# Strand and Helix Contacts of a Minibinder on a Universal Stress Protein

The target was a universal stress protein from Pseudomonadaceae, possibly one domain of it: MYQRILLAIDGAAQSPRIIATAGELARCNGAQVHVVCAVDRAFAMPRQDVLEYPPAEQEQNEAQALVDEAVAQLQPCSASGAVVAGDPARAILREAERLGCDLIVIGHRHLGRIERLLDPSVGQRVIERAPCPVLVEVRE

The starting binder was a 63-residue minibinder: MSYEEDLAEARRTARQAARANPGERFPVLRPAEDDPDLLIVALASSDDPDDPGLVVYFPRRRR

The two are predicted to dock like this:
Amino acid sequence: MYQRILLAIDGAAQSPRIIATAGELARCNGAQVHVVCAVDRAFAMPRQDVLEYPPAEQEQNEAQALVDEAVAQLQPCSASGAVVAGDPARAILREAERLGCDLIVIGHRHLGRIERLLDPSVGQRVIERAPCPVLVEVRE
Amino acid sequence: MSYEEDLAEARRTARQAARANPGERFPVLRPAEDDPDLLIVALASSDDPDDPGLVVYFPRRRR
Repeated sequence: MYQRILLAIDGAAQSPRIIATAGELARCNGAQVHVVCAVDRAFAMPRQDVLEYPPAEQEQNEAQALVDEAVAQLQPCSASGAVVAGDPARAILREAERLGCDLIVIGHRHLGRIERLLDPSVGQRVIERAPCPVLVEVRE
Repeated sequence: MSYEEDLAEARRTARQAARANPGERFPVLRPAEDDPDLLIVALASSDDPDDPGLVVYFPRRRR
């Protein structure tokens, strides 16, 4: 059914449940998983002195470590990962479109309580514009 | 796509996701009451009625 799953993680500690969920879906469907973590401070284009800001470099390195760990936990599923810069919702949507993903998996930290979908959150913005279905892992 | 097709896909996807958490029941589908074009599938994974379970499935928005 699914061929390419986008797993979006944030820069905070990730529940092993969302990674396990994406992995089981990949196993059941023979799908590939692409892990994306957006650094929502826009450091995408370094100015001459941007690399001298340790918090930006540390944030990128921490995000990359989370992505690498998730990719490793997804073995033996076919998985890849990237850290992307910019607004998380736009980054998730761009990656899903670029790779032709047919499912997006996100955590509930990207979406508030389901019964109250009134605020524009990262998850709600993704759901409204996704080129494919969105699965939300709601358990912490 | 019809509501019934979206529901069937949501149930399949939720059952597959539940295998990552063995011992949990398969989901009971609970559609969003304020948007009939959104499909929310929730698993009851605890005794807390405010924790709606493992996963929620949102079908592709119509364009």

All structures and binding outcomes here were computed, not measured; however plausible, they remain predictions.

## The site and the starting contacts

The binder met the target in two places. Its strand 2, around residues 53 to 58, paired with the target strand containing Val134 to Glu137, using backbone hydrogen bonds to Val134, Val136 and Val138. Its helix 1 lay near target residues Tyr2, Glu24, Cys28 and Asn29. Each round tested several mutations together on the best design so far, the parent. A variant replaced the parent only if it ranked higher.

## The start of strand 2

Round 1 combined Pro52Ile, Gly53Ala and Val55Ile. The variant came out ahead in the prediction and became the parent. Gly53 had only grazed the target's Val138 and Arg139, whereas Ala53 formed backbone hydrogen bonds with both. Val55 had rested against Leu135; Ile55 instead bonded through its backbone to Val136 and covered Val138. The larger nonpolar side chain probably suited this valine-rich edge.

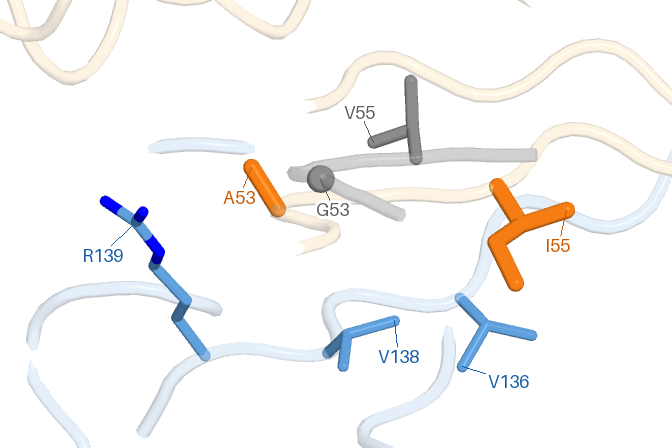
Val55Ile and Gly53Ala, with the old binder laid onto the new pose, near target Val136, Val138 and Arg139; old side chains are gray, new ones orange and target residues blue. Only one of the repeated predictions is pictured each time, with dashes for its possible hydrogen bonds; the text goes by what most predictions agree on, which may be fewer bonds.

## Helix 1 and the far end of strand 2

Round 2 brought in Thr13Ser, Ala17Ser and Phe58Ile. The modelled interaction became far weaker, and the parent stayed. In the parent, Thr13 contacted and hydrogen-bonded Tyr2, Ala17 sat against Leu25, and Phe58 covered Pro133. The variant had no reliable placement, so its new contacts could not be read. Smaller or more polar side chains may have suited these nonpolar neighbours less well.

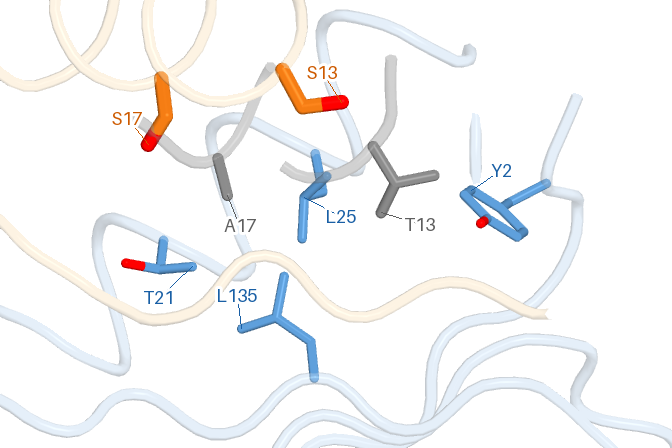
Thr13Ser and Ala17Ser, laid onto the earlier design's pose, near target Tyr2, Thr21, Leu25 and Leu135.

Round 3 paired Gln16Asn and Ile55Asn with Arg61Lys. It ranked far lower than the parent, which was kept. Gln16 had touched Cys28 and hydrogen-bonded Asn29; the shorter Asn16 held neither contact steadily. Asn55 lost both the backbone bond to Val136 and the cover over Val138, and the whole pose shifted. Position 61 had no steady contact either way. A polar side chain at 55 was probably a poor match for the nonpolar strand.

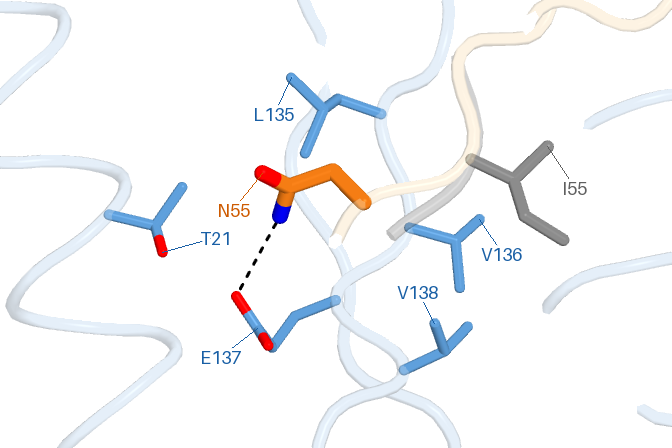
Ile55Asn near target Thr21, Leu135, Val136, Glu137 and Val138.

Round 4 tried Arg12Tyr, Ala20Met and Tyr57Leu. This variant fell far behind in the prediction, leaving the parent in place. Arg12 had no steady contact at this stage, while the binder's Ala20 lay against the target's Ala20, Thr21 and Glu24. Tyr57 covered Ile127 and Val136 and bonded through its backbone to Val134. The variant's position was too uncertain to show what replaced these contacts, though the loss of the aromatic ring at 57 may have mattered.

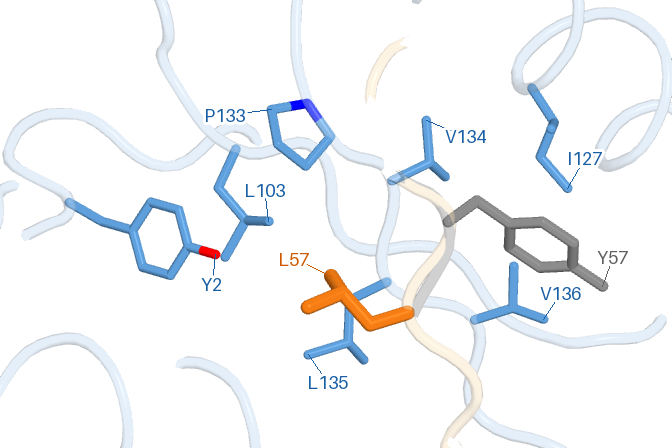
Tyr57Leu near target Tyr2, Leu103, Ile127, Pro133, Val134, Leu135 and Val136.

Round 5 joined Glu9Ala, Gln16His and Phe58Tyr. The predicted binding was much weaker, and the parent was retained. Glu9 had made only slight contact with Met1 and Tyr2, and Ala9 made none that lasted. His16 still met Cys28 but lost the hydrogen bond to Asn29. Tyr58 kept only a marginal touch on Pro133, perhaps because its added hydroxyl suited that nonpolar neighbour less well. Elsewhere, Ala17 lost Leu25 and Leu38 lost Ile127.

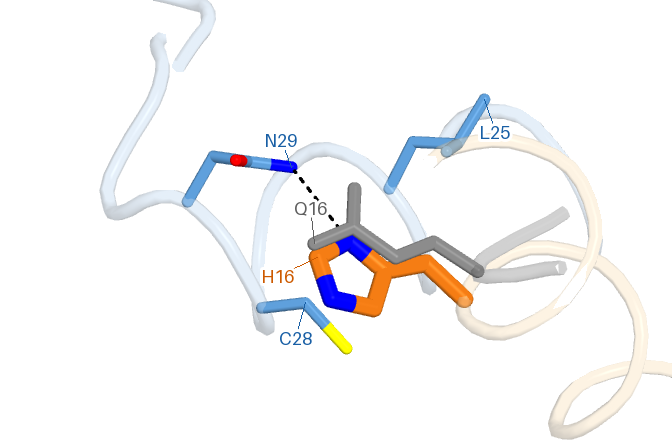
Gln16His near target Leu25, Cys28 and Asn29.

## Along strand 2 and into the next loop

Round 6 introduced Phe26Leu, Ala53Arg and Phe58Tyr. It came out far behind, so the parent carried on. Phe26 had lain against Arg139, Ala53 had bonded through its backbone to Val138 and Arg139, and Phe58 had covered Pro133. No trustworthy pose emerged for the variant. Arg53 would have brought positive charge towards Arg139, a possible source of repulsion.

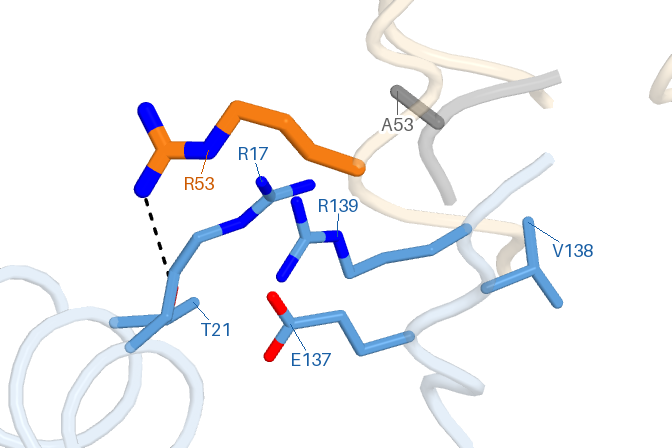
Ala53Arg near target Arg17, Thr21, Glu137, Val138 and Arg139.

Round 7 tested Ile55Val, Tyr57His and Pro59Arg. The variant ranked far lower, and the parent was unchanged. Ile55 had covered Val138, Tyr57 had covered Ile127 and Val136, and Pro59 had rested on Cys132 and Pro133. The replacement contacts could not be judged because the predicted placement was unreliable. All three changes removed nonpolar bulk or added polarity in a largely nonpolar region, which may have contributed.

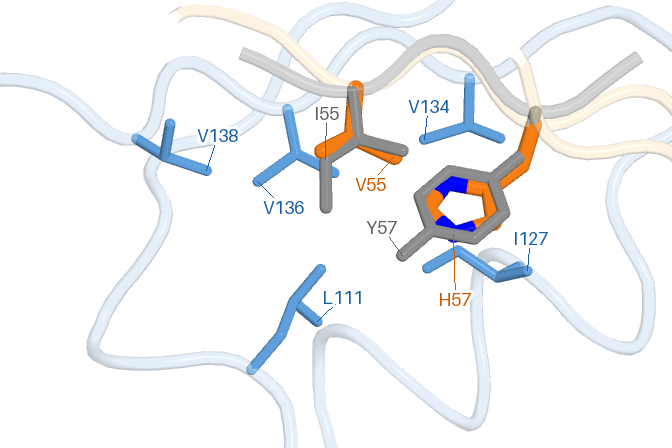
Tyr57His and Ile55Val near target Leu111, Ile127, Val134, Val136 and Val138.

Round 8 made Glu9Arg, Ala53Glu and Val56Ala. The modelled interaction weakened greatly, and the parent remained. Glu9 had contributed little, Ala53 had supplied backbone hydrogen bonds, and Val56 had lain against Leu135. Again the variant could not be placed with confidence. Ala56 offered less nonpolar surface to Leu135, one plausible part of the decline.

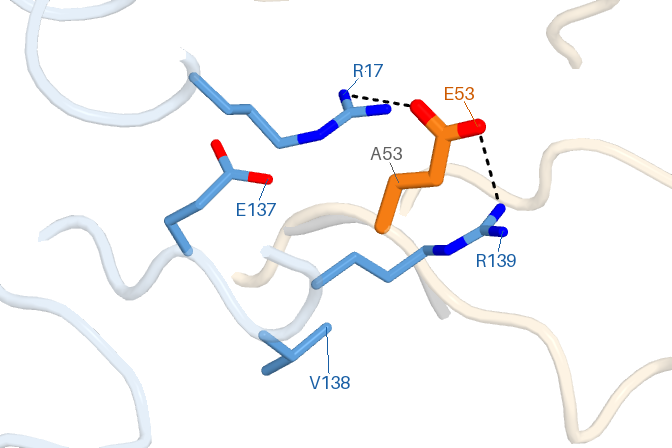
Ala53Glu near target Arg17, Glu137, Val138 and Arg139.

## Between helix 1 and strand 2

Round 9 combined Ala14Met, Ser46Glu and Val56Leu. The variant ranked far higher and became the new parent. Ala14 had made no steady contact, but Met14 reached Leu135; Leu56 stayed against that same residue, and Leu54 joined them. Position 46 touched nothing before or after. More nonpolar surface around Leu135 is a likely reason for the gain, which outweighed the loss of Leu38's contact with Ile127 and of Asp51's salt bridge to Arg139.

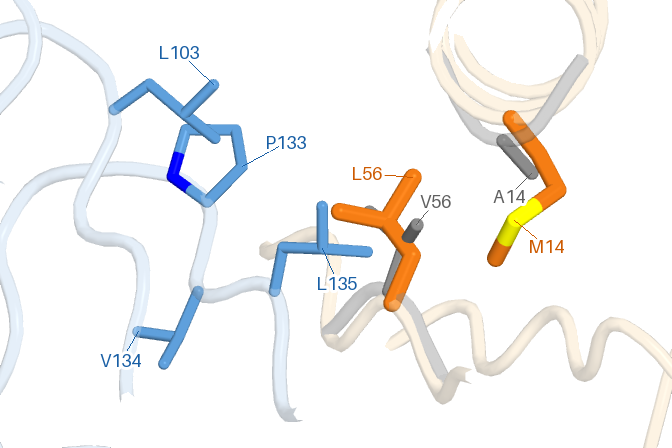
Val56Leu and Ala14Met near target Leu103, Pro133, Val134 and Leu135.

## The N-terminus and a loop away from the site

Round 10 carried Met1Ser, Leu29Gln and Pro31Leu. It fell far behind the parent, which was kept. None of the three original residues had touched the target steadily, and only Ser1 gained a slight contact, with Gln124. Yet the pose shifted: Tyr3 moved onto Leu111 and Val136, while Thr13 lost Tyr2 and Met14 lost Leu135. The contacts show what was lost, but not which mutation caused the shift.

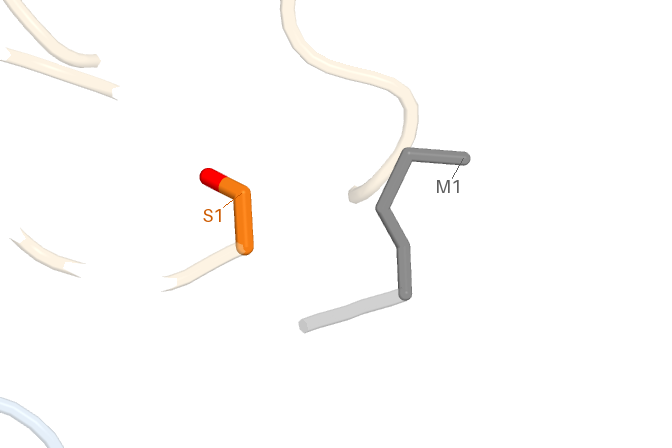
Met1Ser, with the old binder laid onto the new pose; no target residue is close enough to be drawn.

## The end of helix 1 and strand 2

Round 11 put together Arg12Lys, Ala20Arg and Ile52Leu. The predicted interaction was far weaker, so the parent stayed. Arg12 had hydrogen-bonded Asn29, whereas Lys12 lay against Met1. Arg20 gained a hydrogen bond to Thr21 and a salt bridge to Glu137, but came close to the like-charged Arg17, which may have offset them. Asn21 lost its contacts with Arg17 and Thr21, and Leu52 met Val138 less firmly than Ile52 had.

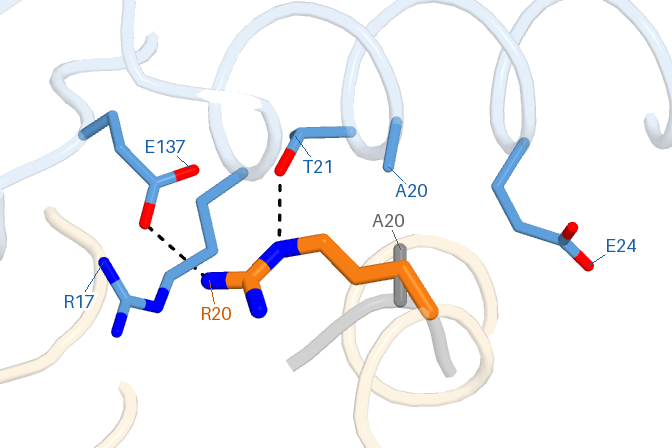
Ala20Arg near target Arg17, Ala20, Thr21, Glu24 and Glu137.

Round 12 held Ala20Ser, Ile55Leu and Tyr57Arg. It ranked far below the parent, which went forward unchanged. Ser20 exchanged its packing against Thr21 for a hydrogen bond, and Leu55 kept every contact of Ile55. Arg57 kept Ile127 and the backbone bond to Val134 but lost Val136. A charged side chain in place of an aromatic one was probably unfavourable beside these nonpolar residues.

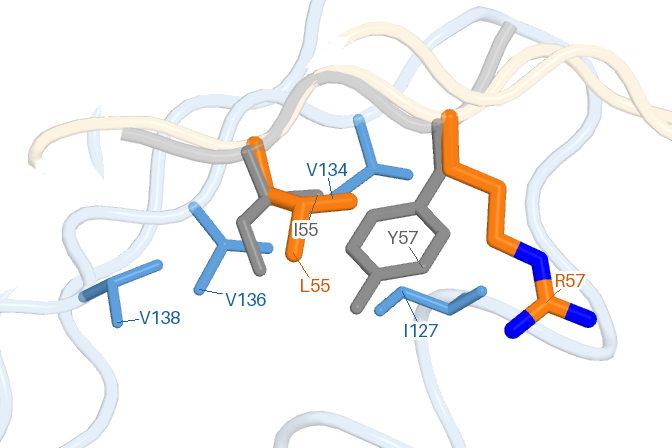
Tyr57Arg and Ile55Leu near target Ile127, Val134, Val136 and Val138.

## Positions outside the contact surface

Round 13 used Ser2Thr, Ala32Pro and Leu39Ile. The variant came out ahead and became the parent. None of these positions touched the target steadily before or after. The only recorded gain was Pro22 resting against Arg17, which is too little to explain the result.

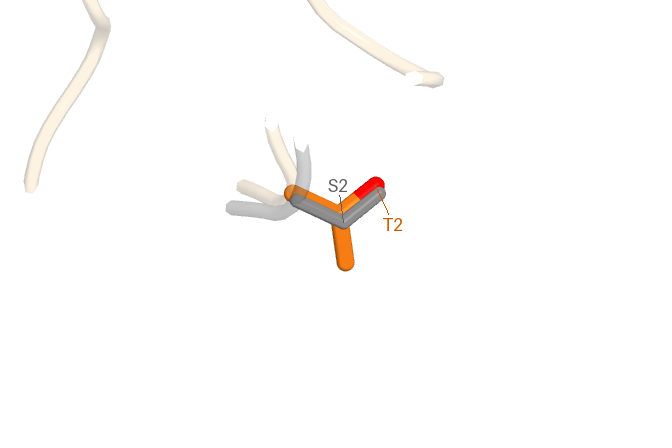
Ser2Thr; no target residue is close enough to be drawn.

## Strand 2 side chains

Round 14 tried Ala53Val, Tyr57Phe and Phe58Ile. It came out far behind, and the parent was retained. Val53 kept the backbone bond to Val138 and added contact with Arg139. Phe57 kept all of Tyr57's contacts and gained Leu117, while Ile58 still met Pro133. Arg12 lost its hydrogen bond to Asn29, and Pro22 lost Arg17. These modest losses do not readily account for so large a drop.

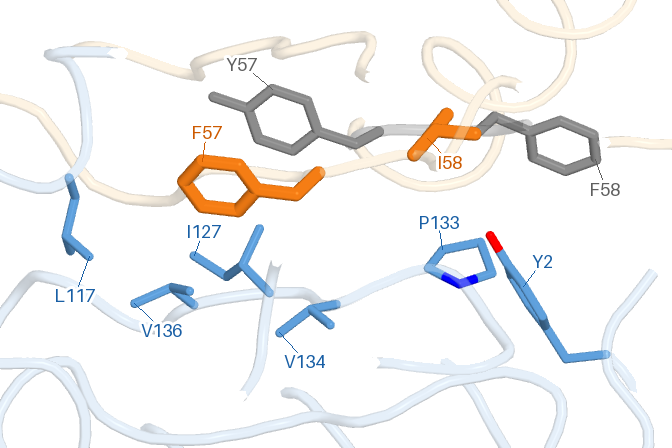
Tyr57Phe and Phe58Ile near target Tyr2, Leu117, Ile127, Pro133, Val134 and Val136.

Round 15 combined Leu54Phe, Ile55Arg and Tyr57Ile. The modelled binding was much weaker, and the parent held its place. Leu54 had met Leu135 and Glu137; Phe54 also reached Arg17, Ile18 and Thr21. Arg55 kept its predecessor's contacts, but Ile57 lost Val136, and Ala17 lost Leu25. The charge introduced at 55, beside nonpolar Val138, may have been costly despite the wider reach of Phe54.

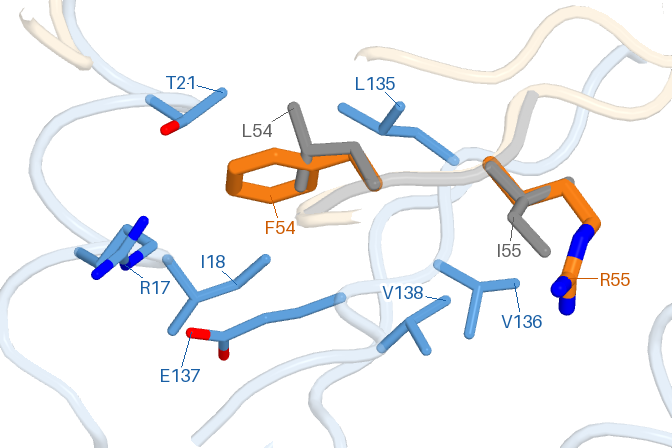
Leu54Phe and Ile55Arg near target Arg17, Ile18, Thr21, Leu135, Val136, Glu137 and Val138.

## The outer face of helix 1

Round 16 tested Met14Leu, Gln16Met and Arg19Lys. The variant ranked lower than the parent, by a clear but not large margin, and was not carried forward. Leu14 met Leu135 only weakly. Met16 still touched Cys28 and Asn29 but could not replace the side-chain hydrogen bond to Asn29, and Lys19 stayed near Glu24 without the salt bridge. The lost polar and charged pairings probably contributed.

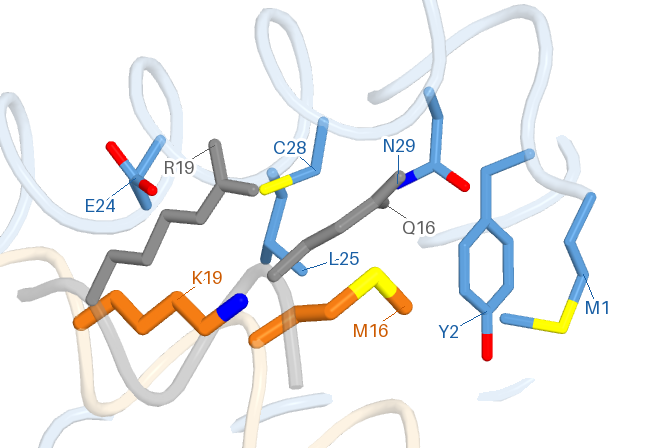
Gln16Met and Arg19Lys near target Met1, Tyr2, Glu24, Leu25, Cys28 and Asn29.

## The final design and what the site favored

The parent set in round 13 was the overall best, and it was predicted to bind far better than the starting design: MTYEEDLAEARRTMRQAARANPGERFPVLRPPEDDPDLIIVALASEDDPDDIALILYFPRRRR

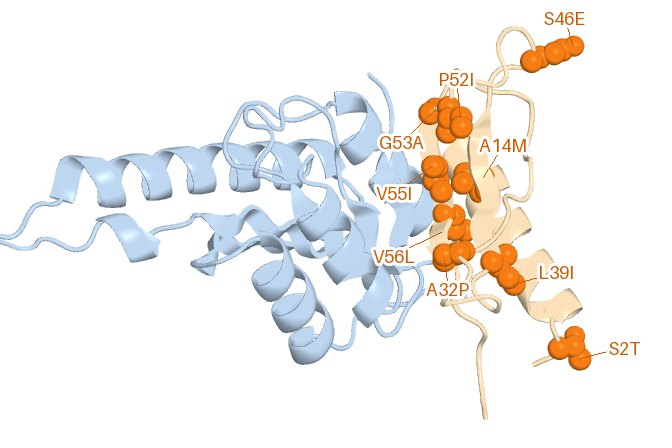
The whole final complex, with the target pale blue, the binder pale orange and the side chains that differ from the start shown as orange spheres.

Every round changed several residues at once, so no single mutation was isolated, and these lessons are what the predictions favor rather than proven rules.

Strand 2 carried much of the interface. The predictions favor small Ala53, nonpolar Ile55 and aromatic Tyr57, whose backbones bonded to the target's Val138, Val136 and Val134. Every variant that replaced one of these three fell far behind, even when most contacts survived. Leu56 and Met14 supplied nonpolar surface for Leu135, and Phe58 covered Pro133; neither Ile nor Tyr at 58 appeared in a successful variant.

On helix 1, the predictions favor Gln16 for Asn29, Arg19 for Glu24, Thr13 for Tyr2, and small Ala17 and Ala20 where the helices meet. Charged or strongly polar side chains along strand 2 are best avoided, as is adding positive charge near Arg17 or Arg139. Finally, rounds 10 and 13 suggest that residues outside the contact surface can matter too, for reasons the contacts do not reveal.